The target is a TetR-like C-terminal domain-containing protein from Actinomyces oris.

Target sequence: MSDLVRGVSVRAVDELADRLAASVMGLAGPDALRALADAYRGFAHAHPGLYPMTQVPAEASDGSLSPLRSSAAQRTVAIVTAALGGYRIPEDRIIDAMRMTRASLHGFVDIEVHGGFAMNAPIDVSFATLVDSLDAALVALGEQ

Starting binder sequence: SLREIRARYISKAIEDFFEKNREPLAKSGALPAFDPEAYSEELLEELLRYIRRAEDEAEKEAAS

This is the structural model for those sequences.
């Protein structure tokens, strides 16, 4: 992988992190989740070429990206954890909540960016349904 | 506003968490973005504790 492609990946992660932070900071609970989801999807729509670059795993090969670090990636985890704070998720369930949130948003957005939603049903309604379902699941985790 | 107060306390809490955990975090900041696997379970749980304390402090300031 060229140094240019690696530099683009780091910059893409930085931009996504900035967009998420701007949308969610200071919000909590359902408002924060909605803002997070909309910002995440909005980034992918605005930057369909860059969005896949935010998901490139570190390479451990010769001259690889292994030591390549993005403080924005770490900051994004912290920002999302703060956004979920209003759901009062038990400490021993926070990893499950984070995995569920990431997988849901990434899965939807990745399919959408690659043109995978071909049926006529409105995609915006499907996304809203996903976010409503995610909210309900996070509420349920906080009730444990 | 409460959003502004909360943002200030949360931002400080994240900064303090990163300062306290500088070395382990420096070892884990890999791509991709928004990947909780970049954190150990212990670090993520500690971060949640920092966030909760910041929210309590923000509510206390907003109420005073």
């Amino acid at each position: 992988m060229s140094d240019l492609v690696r530099g683009v990946s780091v910059r893409a992660v930085d931009e996504l992190a900035d967009r998420l932070a701007a949308s969610v900071m200071g919000l909590a609970g359902p408002d924060a989740l909605r803002a997070l989801a909309d910002a995440y999807r909005g980034f992918a729509h605005a930057h369909p070429g860059l969005y896949p670059m935010t998901q490139v795993p570190a390479e451990a090969s010769d001259g690889s990206l292994s030591p390549l670090r993005s403080s924005a990636a770490q900051r994004t985890v912290a920002i999302v954890t703060a956004a979920l704070g209003g759901y009062r998720i038990p400490e021993d369930r926070i990893i499950d909540a984070m995995r569920m949130t990431r997988a849901s948003l990434h899965g939807f957005v990745d399919i959408e960016v690659h043109g995978g939603f071909a049926m006529n049903a409105p995609i915006d309604v499907s996304f809203a349904t996903l976010v409503d379902s995610l909210d309900a699941a996070l509420v349920a985790l906080g009730e444990q | 506003s409460l959003r502004e107060i909360r943002a200030r306390y949360i931002s400080k809490a994240i900064e303090d968490f990163f300062e306290k955990n500088r070395e382990p975090l420096a070892k884990s900041g890999a791509l991709p973005a928004f990947d909780p696997e970049a954190y150990s379970e212990e670090l993520l749980e500690e971060l949640l504790r920092y966030i909760r304390r910041a929210e309590d402090e923000a509510e206390k300031e907003a109420a005073s």

All structures and binding outcomes described here are computed predictions, not measurements.

What does Leu31Glu do in the loop between the binder's two helices?

Prediction: The variant ranks about level with the starting design, which remains the baseline. Leu31 only grazes the target's Val13, Val56, Ala58 and Ser70. Glu31 hydrogen-bonds through its backbone to target Arg69, while binder Asp35 loses its salt bridge to target Arg102. The gain and the loss may offset each other.

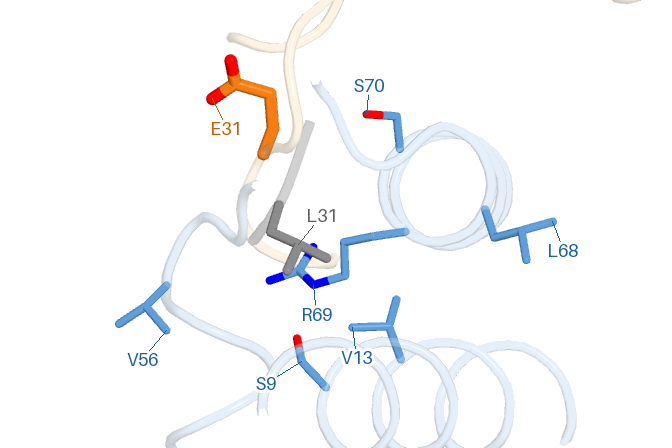
Leu31Glu is shown near target Val13, Val56, Arg69 and Ser70, with the old side chain gray, the new one orange and target residues blue. The close-ups each come from a single predicted structure, whose polar contacts are dashed; only those that persist from model to model count as bonds in the text.

How does the binder fare with Ile14Tyr in the first helix and Glu55Val in the second?

Prediction: It scores below the baseline, and neither change is kept. Ile14 rests against target Ala78; the larger tyrosine also reaches Ala82 and hydrogen-bonds to the Ala78 backbone. Val55, however, gives up the glutamate's contact with target Gly85. Elsewhere, binder Arg52 gains a hydrogen bond to the backbone of target Tyr87, but binder Phe18 leaves target Gln74 and Arg75, and binder Phe34 loses its backbone bond to target Arg102. These scattered losses may outweigh the gains.

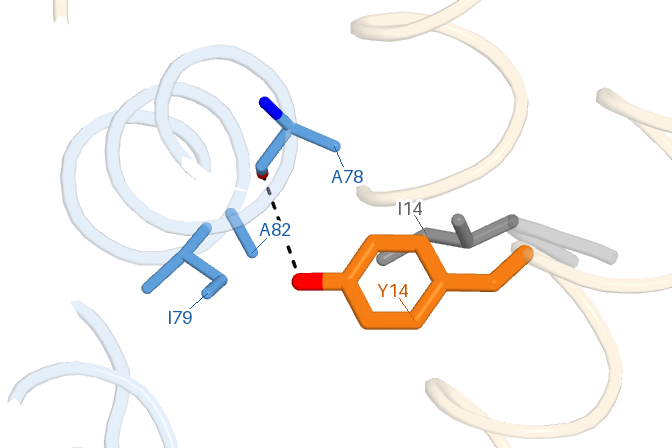
Ile14Tyr is shown beside target Ala78, Ile79 and Ala82.

What follows from Leu25Asp, late in the first helix, together with Gly29Asp in the loop?

Prediction: The pair is expected to hurt, so the baseline stands. Leu25 lies against target Gln74 and bonds to it through its backbone, whereas Asp25 finds no lasting partner. Binder position 29 trades a backbone bond with target Ser70 for one with the target's Arg6, and binder Pro36 parts from target Arg99. Losing the leucine's nonpolar surface is a plausible cost, though either change could be responsible.

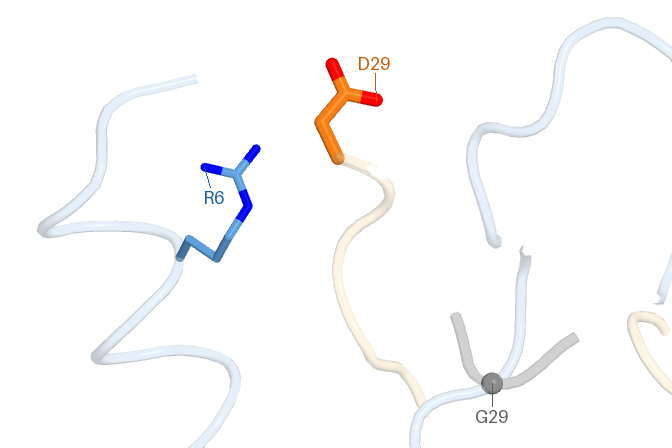
Gly29Asp is shown with target Arg6, the old binder laid onto the new pose.

What if the first helix carries both Ile10Ser and Lys27Asn?

Prediction: This is a much poorer predicted binder, and it is set aside. In the baseline, Ile10 sits against target Met25, while Lys27 only brushes target Arg69. The variant cannot be placed reliably on the target, so its contacts are unknown. A small, polar serine would cover methionine poorly, which makes it the likelier cause.

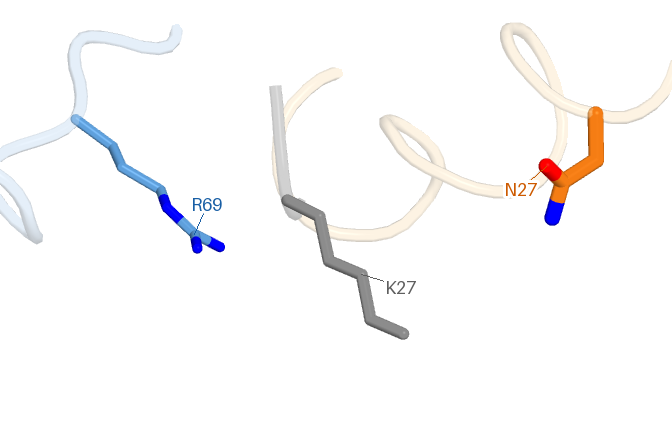
Lys27Asn is shown near target Arg69, with the variant laid onto the baseline's pose.

How do Ala7Lys in the first helix and Phe34Trp in the loop affect the design?

Prediction: Together they are computed to be strongly unfavorable, and both are dropped. Ala7 touches target Met25, and Phe34 nestles among the target's Tyr40, Val80, Met98, Thr101 and Arg102. No dependable bound arrangement emerges for the variant. Tryptophan may be too bulky for that pocket, or a long, charged lysine may suit Met25 badly; the pair cannot separate these explanations.

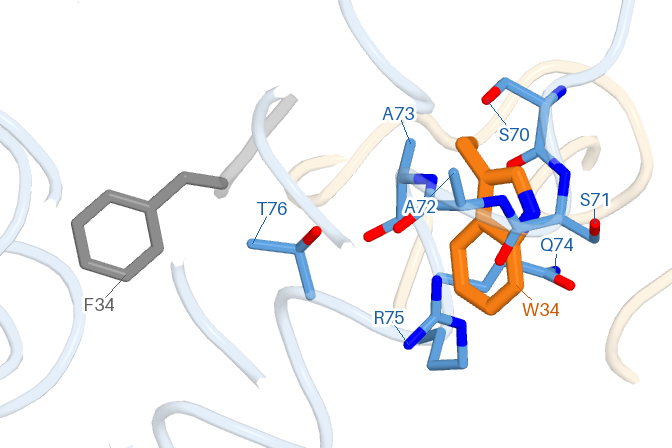
Phe34Trp is shown with target Ser70 through Thr76, the variant superimposed on the baseline's pose.

What comes of Glu45Lys and Leu48Tyr, both in the second helix?

Prediction: The variant ranks far higher and becomes the baseline. Glu45 holds a negative charge close to target Glu91; lysine keeps the contact and removes the like-charge pairing. Tyr48 retains the leucine's contacts with target Thr81, Glu91 and Ile94, and also reaches Ile89, hydrogen-bonding to its backbone. In the loop, the binder gains backbone bonds to target Arg69 and Ser70 and a contact with Leu105, although binder Leu44 leaves target Ile94. Relieved repulsion and the tyrosine's extra reach could both contribute.

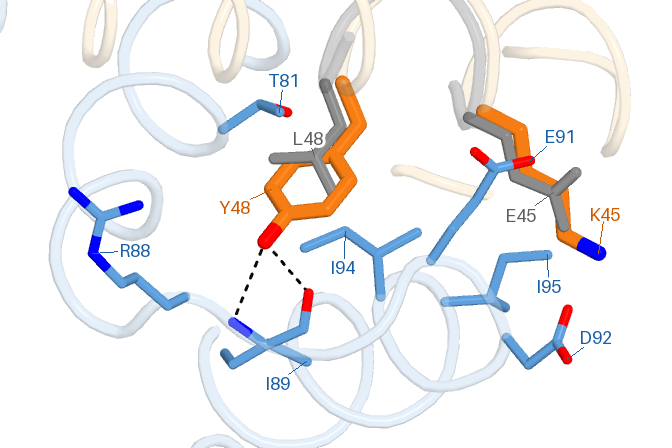
Leu48Tyr and Glu45Lys are shown with target Thr81, Ile89, Glu91 and Ile94.

What is the effect of Arg6Phe, early in the first helix?

Prediction: The change is expected to hurt greatly and is not kept. Binder Arg6 lies along Gly26 and Ala28 in a target loop and hydrogen-bonds to the Gly26 backbone. With phenylalanine, the binder's position on the target becomes uncertain. As the only change, it shows that this position matters, perhaps because a rigid, nonpolar ring cannot mimic a flexible, charged side chain beside the loop's backbone.

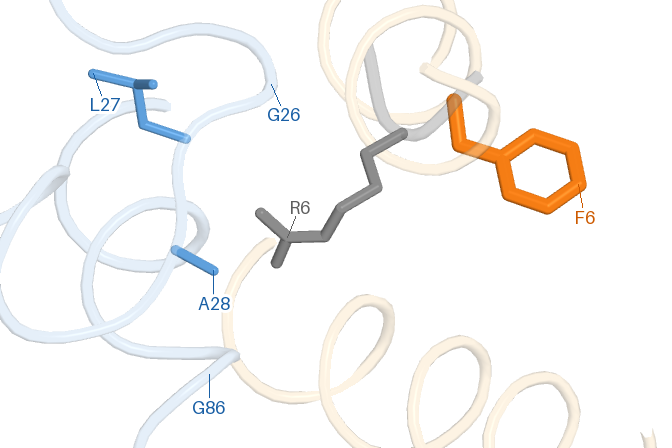
Arg6Phe is shown near target Gly26, Leu27 and Ala28, with the variant placed in the baseline's pose.

Where do Ile10Glu in the first helix and Glu41Arg in the second leave the design?

Prediction: It scores far below the baseline, which stays. The original residues touch target Met25 and Ile95, respectively, and the variant yields no trustworthy complex. A polar replacement for binder Ile10 again accompanies a large drop, suggesting that Met25 needs a nonpolar neighbor, although Glu41Arg may share the blame.

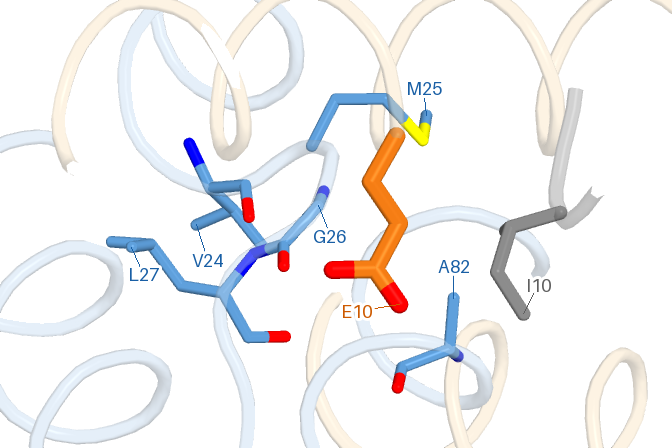
Ile10Glu is shown near target Met25 and Ala82, with the variant laid onto the baseline's pose.

What happens with Arg3Leu and Arg6Asp near the start of the first helix?

Prediction: The variant ranks far lower and is set aside. Binder Arg3 hydrogen-bonds to the backbone of target Ser23 and Met25, and binder Arg6 to that of Gly26. Without them, the binding geometry is unresolved. Neither a leucine nor a charged aspartate side chain can donate such bonds, which may explain the drop. Since changing Arg6 alone is already costly, the share due to Arg3 is unknown.

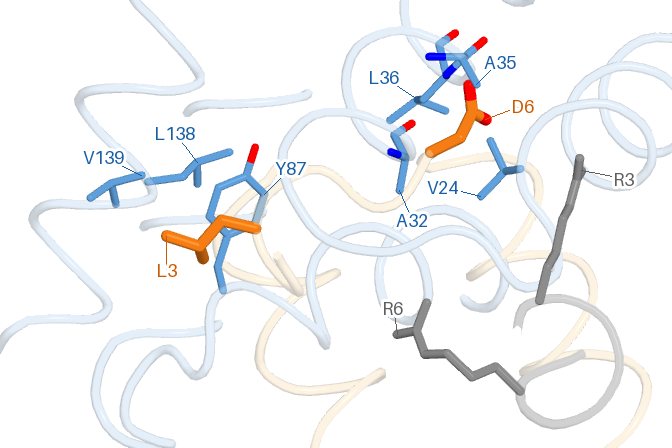
Arg3Leu and Arg6Asp are shown with target Val24, Ala32, Leu36 and Tyr87, the variant superimposed on the baseline's pose.

How does the design respond to Leu31Gly in the loop?

Prediction: The change is computed to be favorable and joins the baseline. Leucine and glycine both bond to target Arg69 through the backbone, and binder Gly29 loses a backbone bond to target Ser70. The contacts do not explain the gain. Possibly glycine lets the loop adopt a less strained shape.

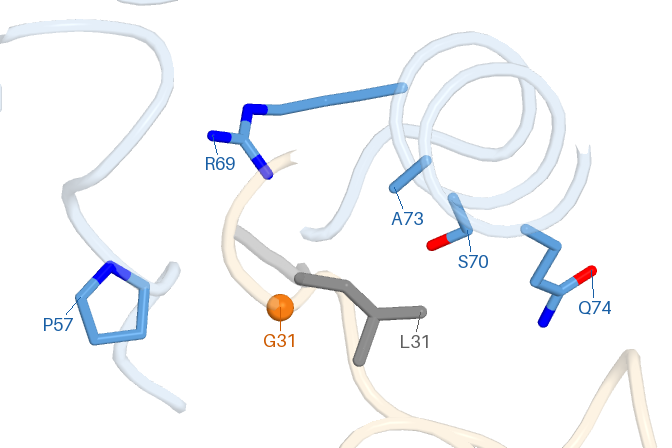
Leu31Gly is shown with target Pro57, Arg69, Ser70 and Ala73.

What about Arg6Met in the first helix combined with Tyr39Gln in the loop?

Prediction: The result is a far poorer predicted binder, so neither change carries forward. In this baseline, binder Arg6 rests on target Gly26 and Ala28 without its earlier hydrogen bond. Binder Tyr39 lies against target Gln74 and Val77 and bonds to the Gln74 backbone. The variant's placement is too uncertain to reveal contacts. Losing the arginine's charge, the tyrosine's ring and hydroxyl, or both could account for the result.

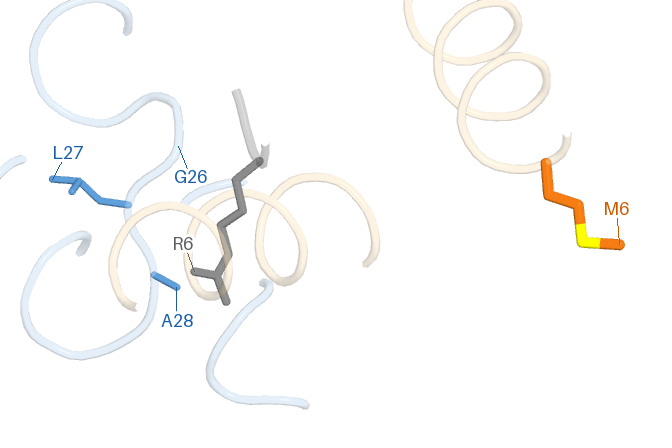
Arg6Met is shown beside target Gly26, Leu27 and Ala28, with the variant placed in the baseline's pose.

What do Glu41Ser and Lys45Arg do in the second helix?

Prediction: They are expected to make little difference, and the baseline is unchanged. The short Ser41 scarcely reaches target Ile95, which the glutamate rests against, while Arg45 meets target Glu91 as lysine does. Either positive residue seems acceptable there, and close packing from binder position 41 appears dispensable.

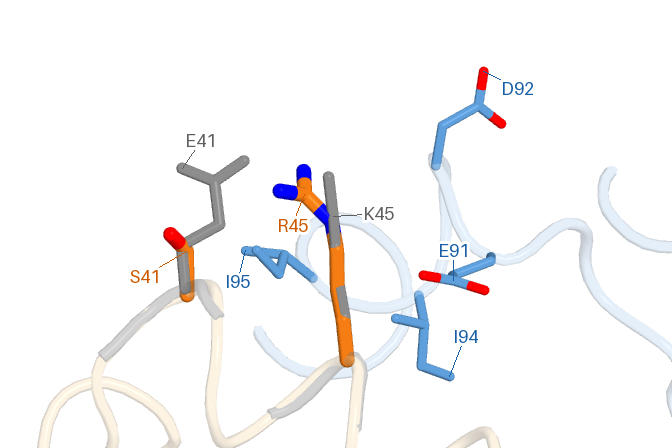
Lys45Arg and Glu41Ser are shown with target Glu91, Asp92, Ile94 and Ile95.

How does a variant with Ile10Val in the first helix and Asp56Leu in the second compare?

Prediction: It scores about the same as the baseline and is not adopted. Valine preserves the isoleucine's contact with target Met25, consistent with a preference for nonpolar side chains there. Leu56 loses the aspartate's salt bridge to target Arg88, while binder Ile51 picks up a contact with target Thr81. That salt bridge does not appear essential.

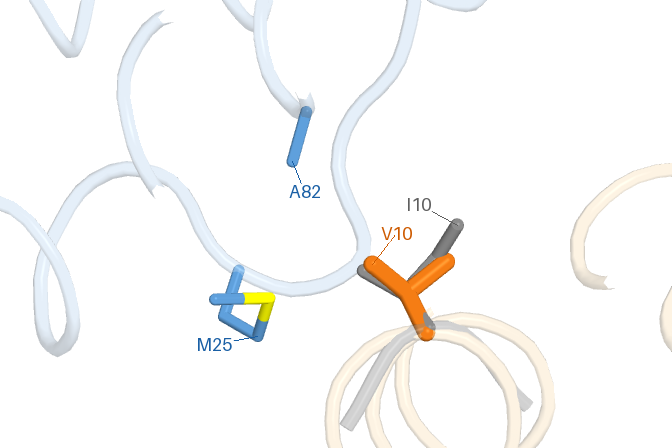
Ile10Val is shown with target Met25 and Ala82.

What results when the loop takes Gly31Leu and Tyr39Leu?

Prediction: The combination is computed to be highly unfavorable and is discarded. Binder position 31 keeps its backbone bond to target Arg69. Leu39 still touches target Gln74 and Val77 but has no hydroxyl for bonding to the Gln74 backbone. Elsewhere, the binder gains hydrogen bonds to target Ser70 and Ile89 and loses packing at Arg75 and Gly85. Undoing Leu31Gly probably explains part of the drop, but its size suggests that the tyrosine matters too.

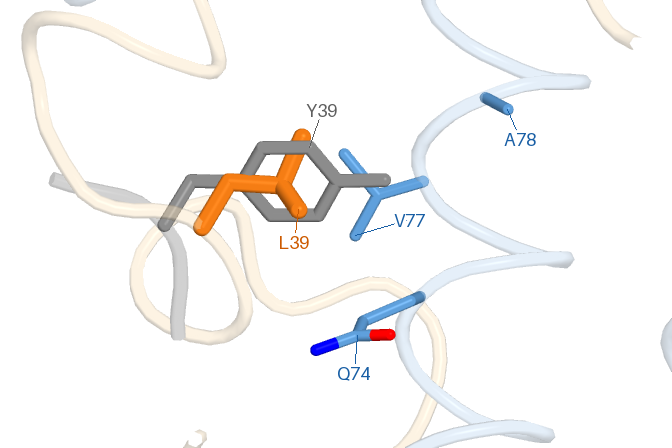
Tyr39Leu is shown beside target Gln74, Val77 and Ala78.

What is the outcome of the neighboring loop changes Ser28Leu and Gly29Pro?

Prediction: The variant is a better predicted binder and takes over as the baseline. Before and after, binder position 28 only skims target Ser70 and Gln74, and position 29 only skims Ser70, so the contacts offer no explanation. Proline restricts backbone motion and might hold the loop nearer its bound shape, but its effect cannot be separated from the leucine's.

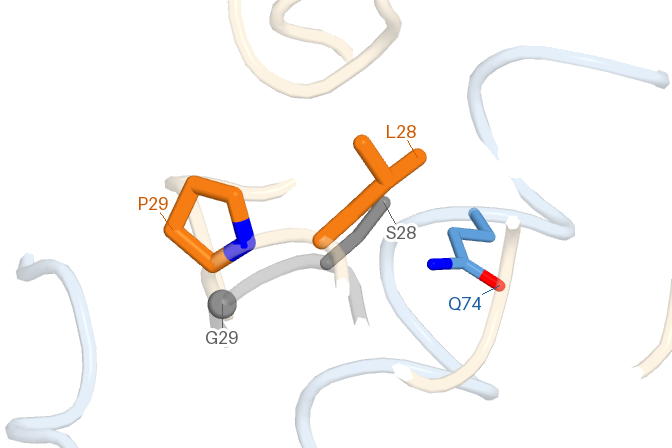
Ser28Leu and Gly29Pro are shown with target Gln74.

How does Pro36Glu, farther along the loop, turn out?

Prediction: It ranks lower, so proline stays. Pro36 fits against target Met98, Arg99 and Arg102. Glutamate still touches Met98 and Arg99 and forms a salt bridge with Arg102, and binder Arg52 gains a bond to the backbone of target Ile89. However, binder Ala30 loses its packing with target Ala58, and binder Phe34 loses its links to target Thr76 and Leu105. Proline may shape the loop in a way that is worth more than the salt bridge.

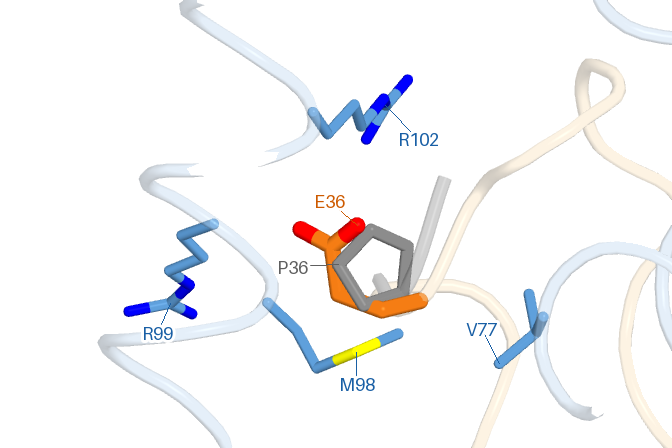
Pro36Glu is shown with target Val77, Met98, Arg99 and Arg102.

What if Ile14Glu in the first helix is paired with Asp35Met in the loop?

Prediction: These changes are expected to hurt and are left out. Met35 touches target Arg102 as the aspartate does, but Glu14 makes only glancing contact with target Ala78, where isoleucine packs. The first helix also loosens elsewhere: binder Arg3, Ile10 and Phe18 lose contacts with target Ser23, Met25 and Arg75, respectively. This pattern points tentatively to the charge placed beside a nonpolar patch.

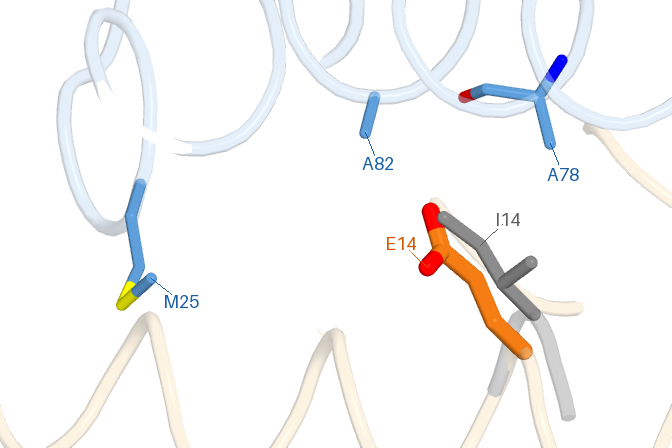
Ile14Glu is shown near target Met25, Ala78 and Ala82.

What does Arg52Gln do in the second helix?

Prediction: The change is computed to be roughly neutral, and the baseline holds. Arg52 lies against target Gly85 and Arg88, bringing like charges together. Glutamine replaces this with hydrogen bonds to Arg88 and the Gly85 backbone. Better polar pairing may simply balance the lost packing.

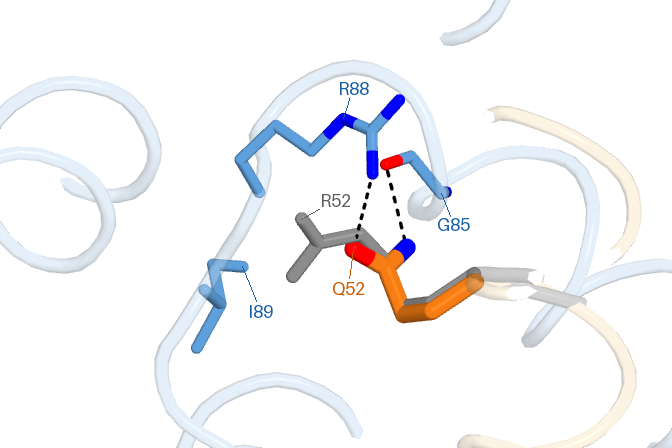
Arg52Gln is shown with target Gly85, Arg88 and Ile89.

The best design overall carries Ser28Leu, Gly29Pro, Leu31Gly, Glu45Lys and Leu48Tyr. It ranks far higher than the starting design, and its interface is predicted with confidence.

Final binder sequence: SLREIRARYISKAIEDFFEKNREPLAKLPAGPAFDPEAYSEELLKELYRYIRRAEDEAEKEAAS

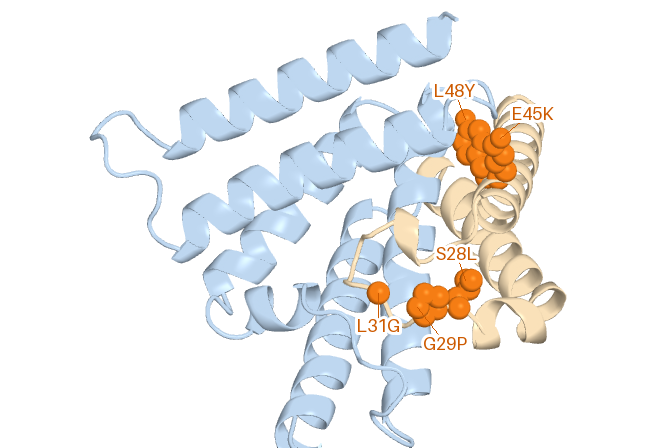
The whole final complex is shown with the target pale blue, the binder pale orange and the side chains that differ from the start as orange spheres.

What does this target want from a binder?

In the binder's first helix, the predictions favor arginine at position 6, and less certainly at 3, beside the target's Met25 to Ala28 loop. They also lean toward aliphatic side chains at 10 and 14, facing target Met25 and Ala78. Variants with polar residues at either site rank lower, though each carries a second change.

In the binder's loop, they favor keeping Phe34 in its pocket, Pro36 against target Met98, Arg99 and Arg102, and Tyr39 bonded to target Gln74. Glycine is preferred at binder position 31, as is the pair Leu28 and Pro29, possibly for loop shape. Enlarging Phe34 or replacing Tyr39 looks risky, and trading Pro36 for glutamate is computed to be unfavorable despite the new salt bridge.

In the second helix, the predictions favor a positive residue at 45 together with tyrosine at 48, facing target Glu91 and Ile89, and suggest avoiding a negative charge next to Glu91. Binder positions 41, 52 and 56 appear more forgiving, at least toward serine, glutamine and leucine, respectively.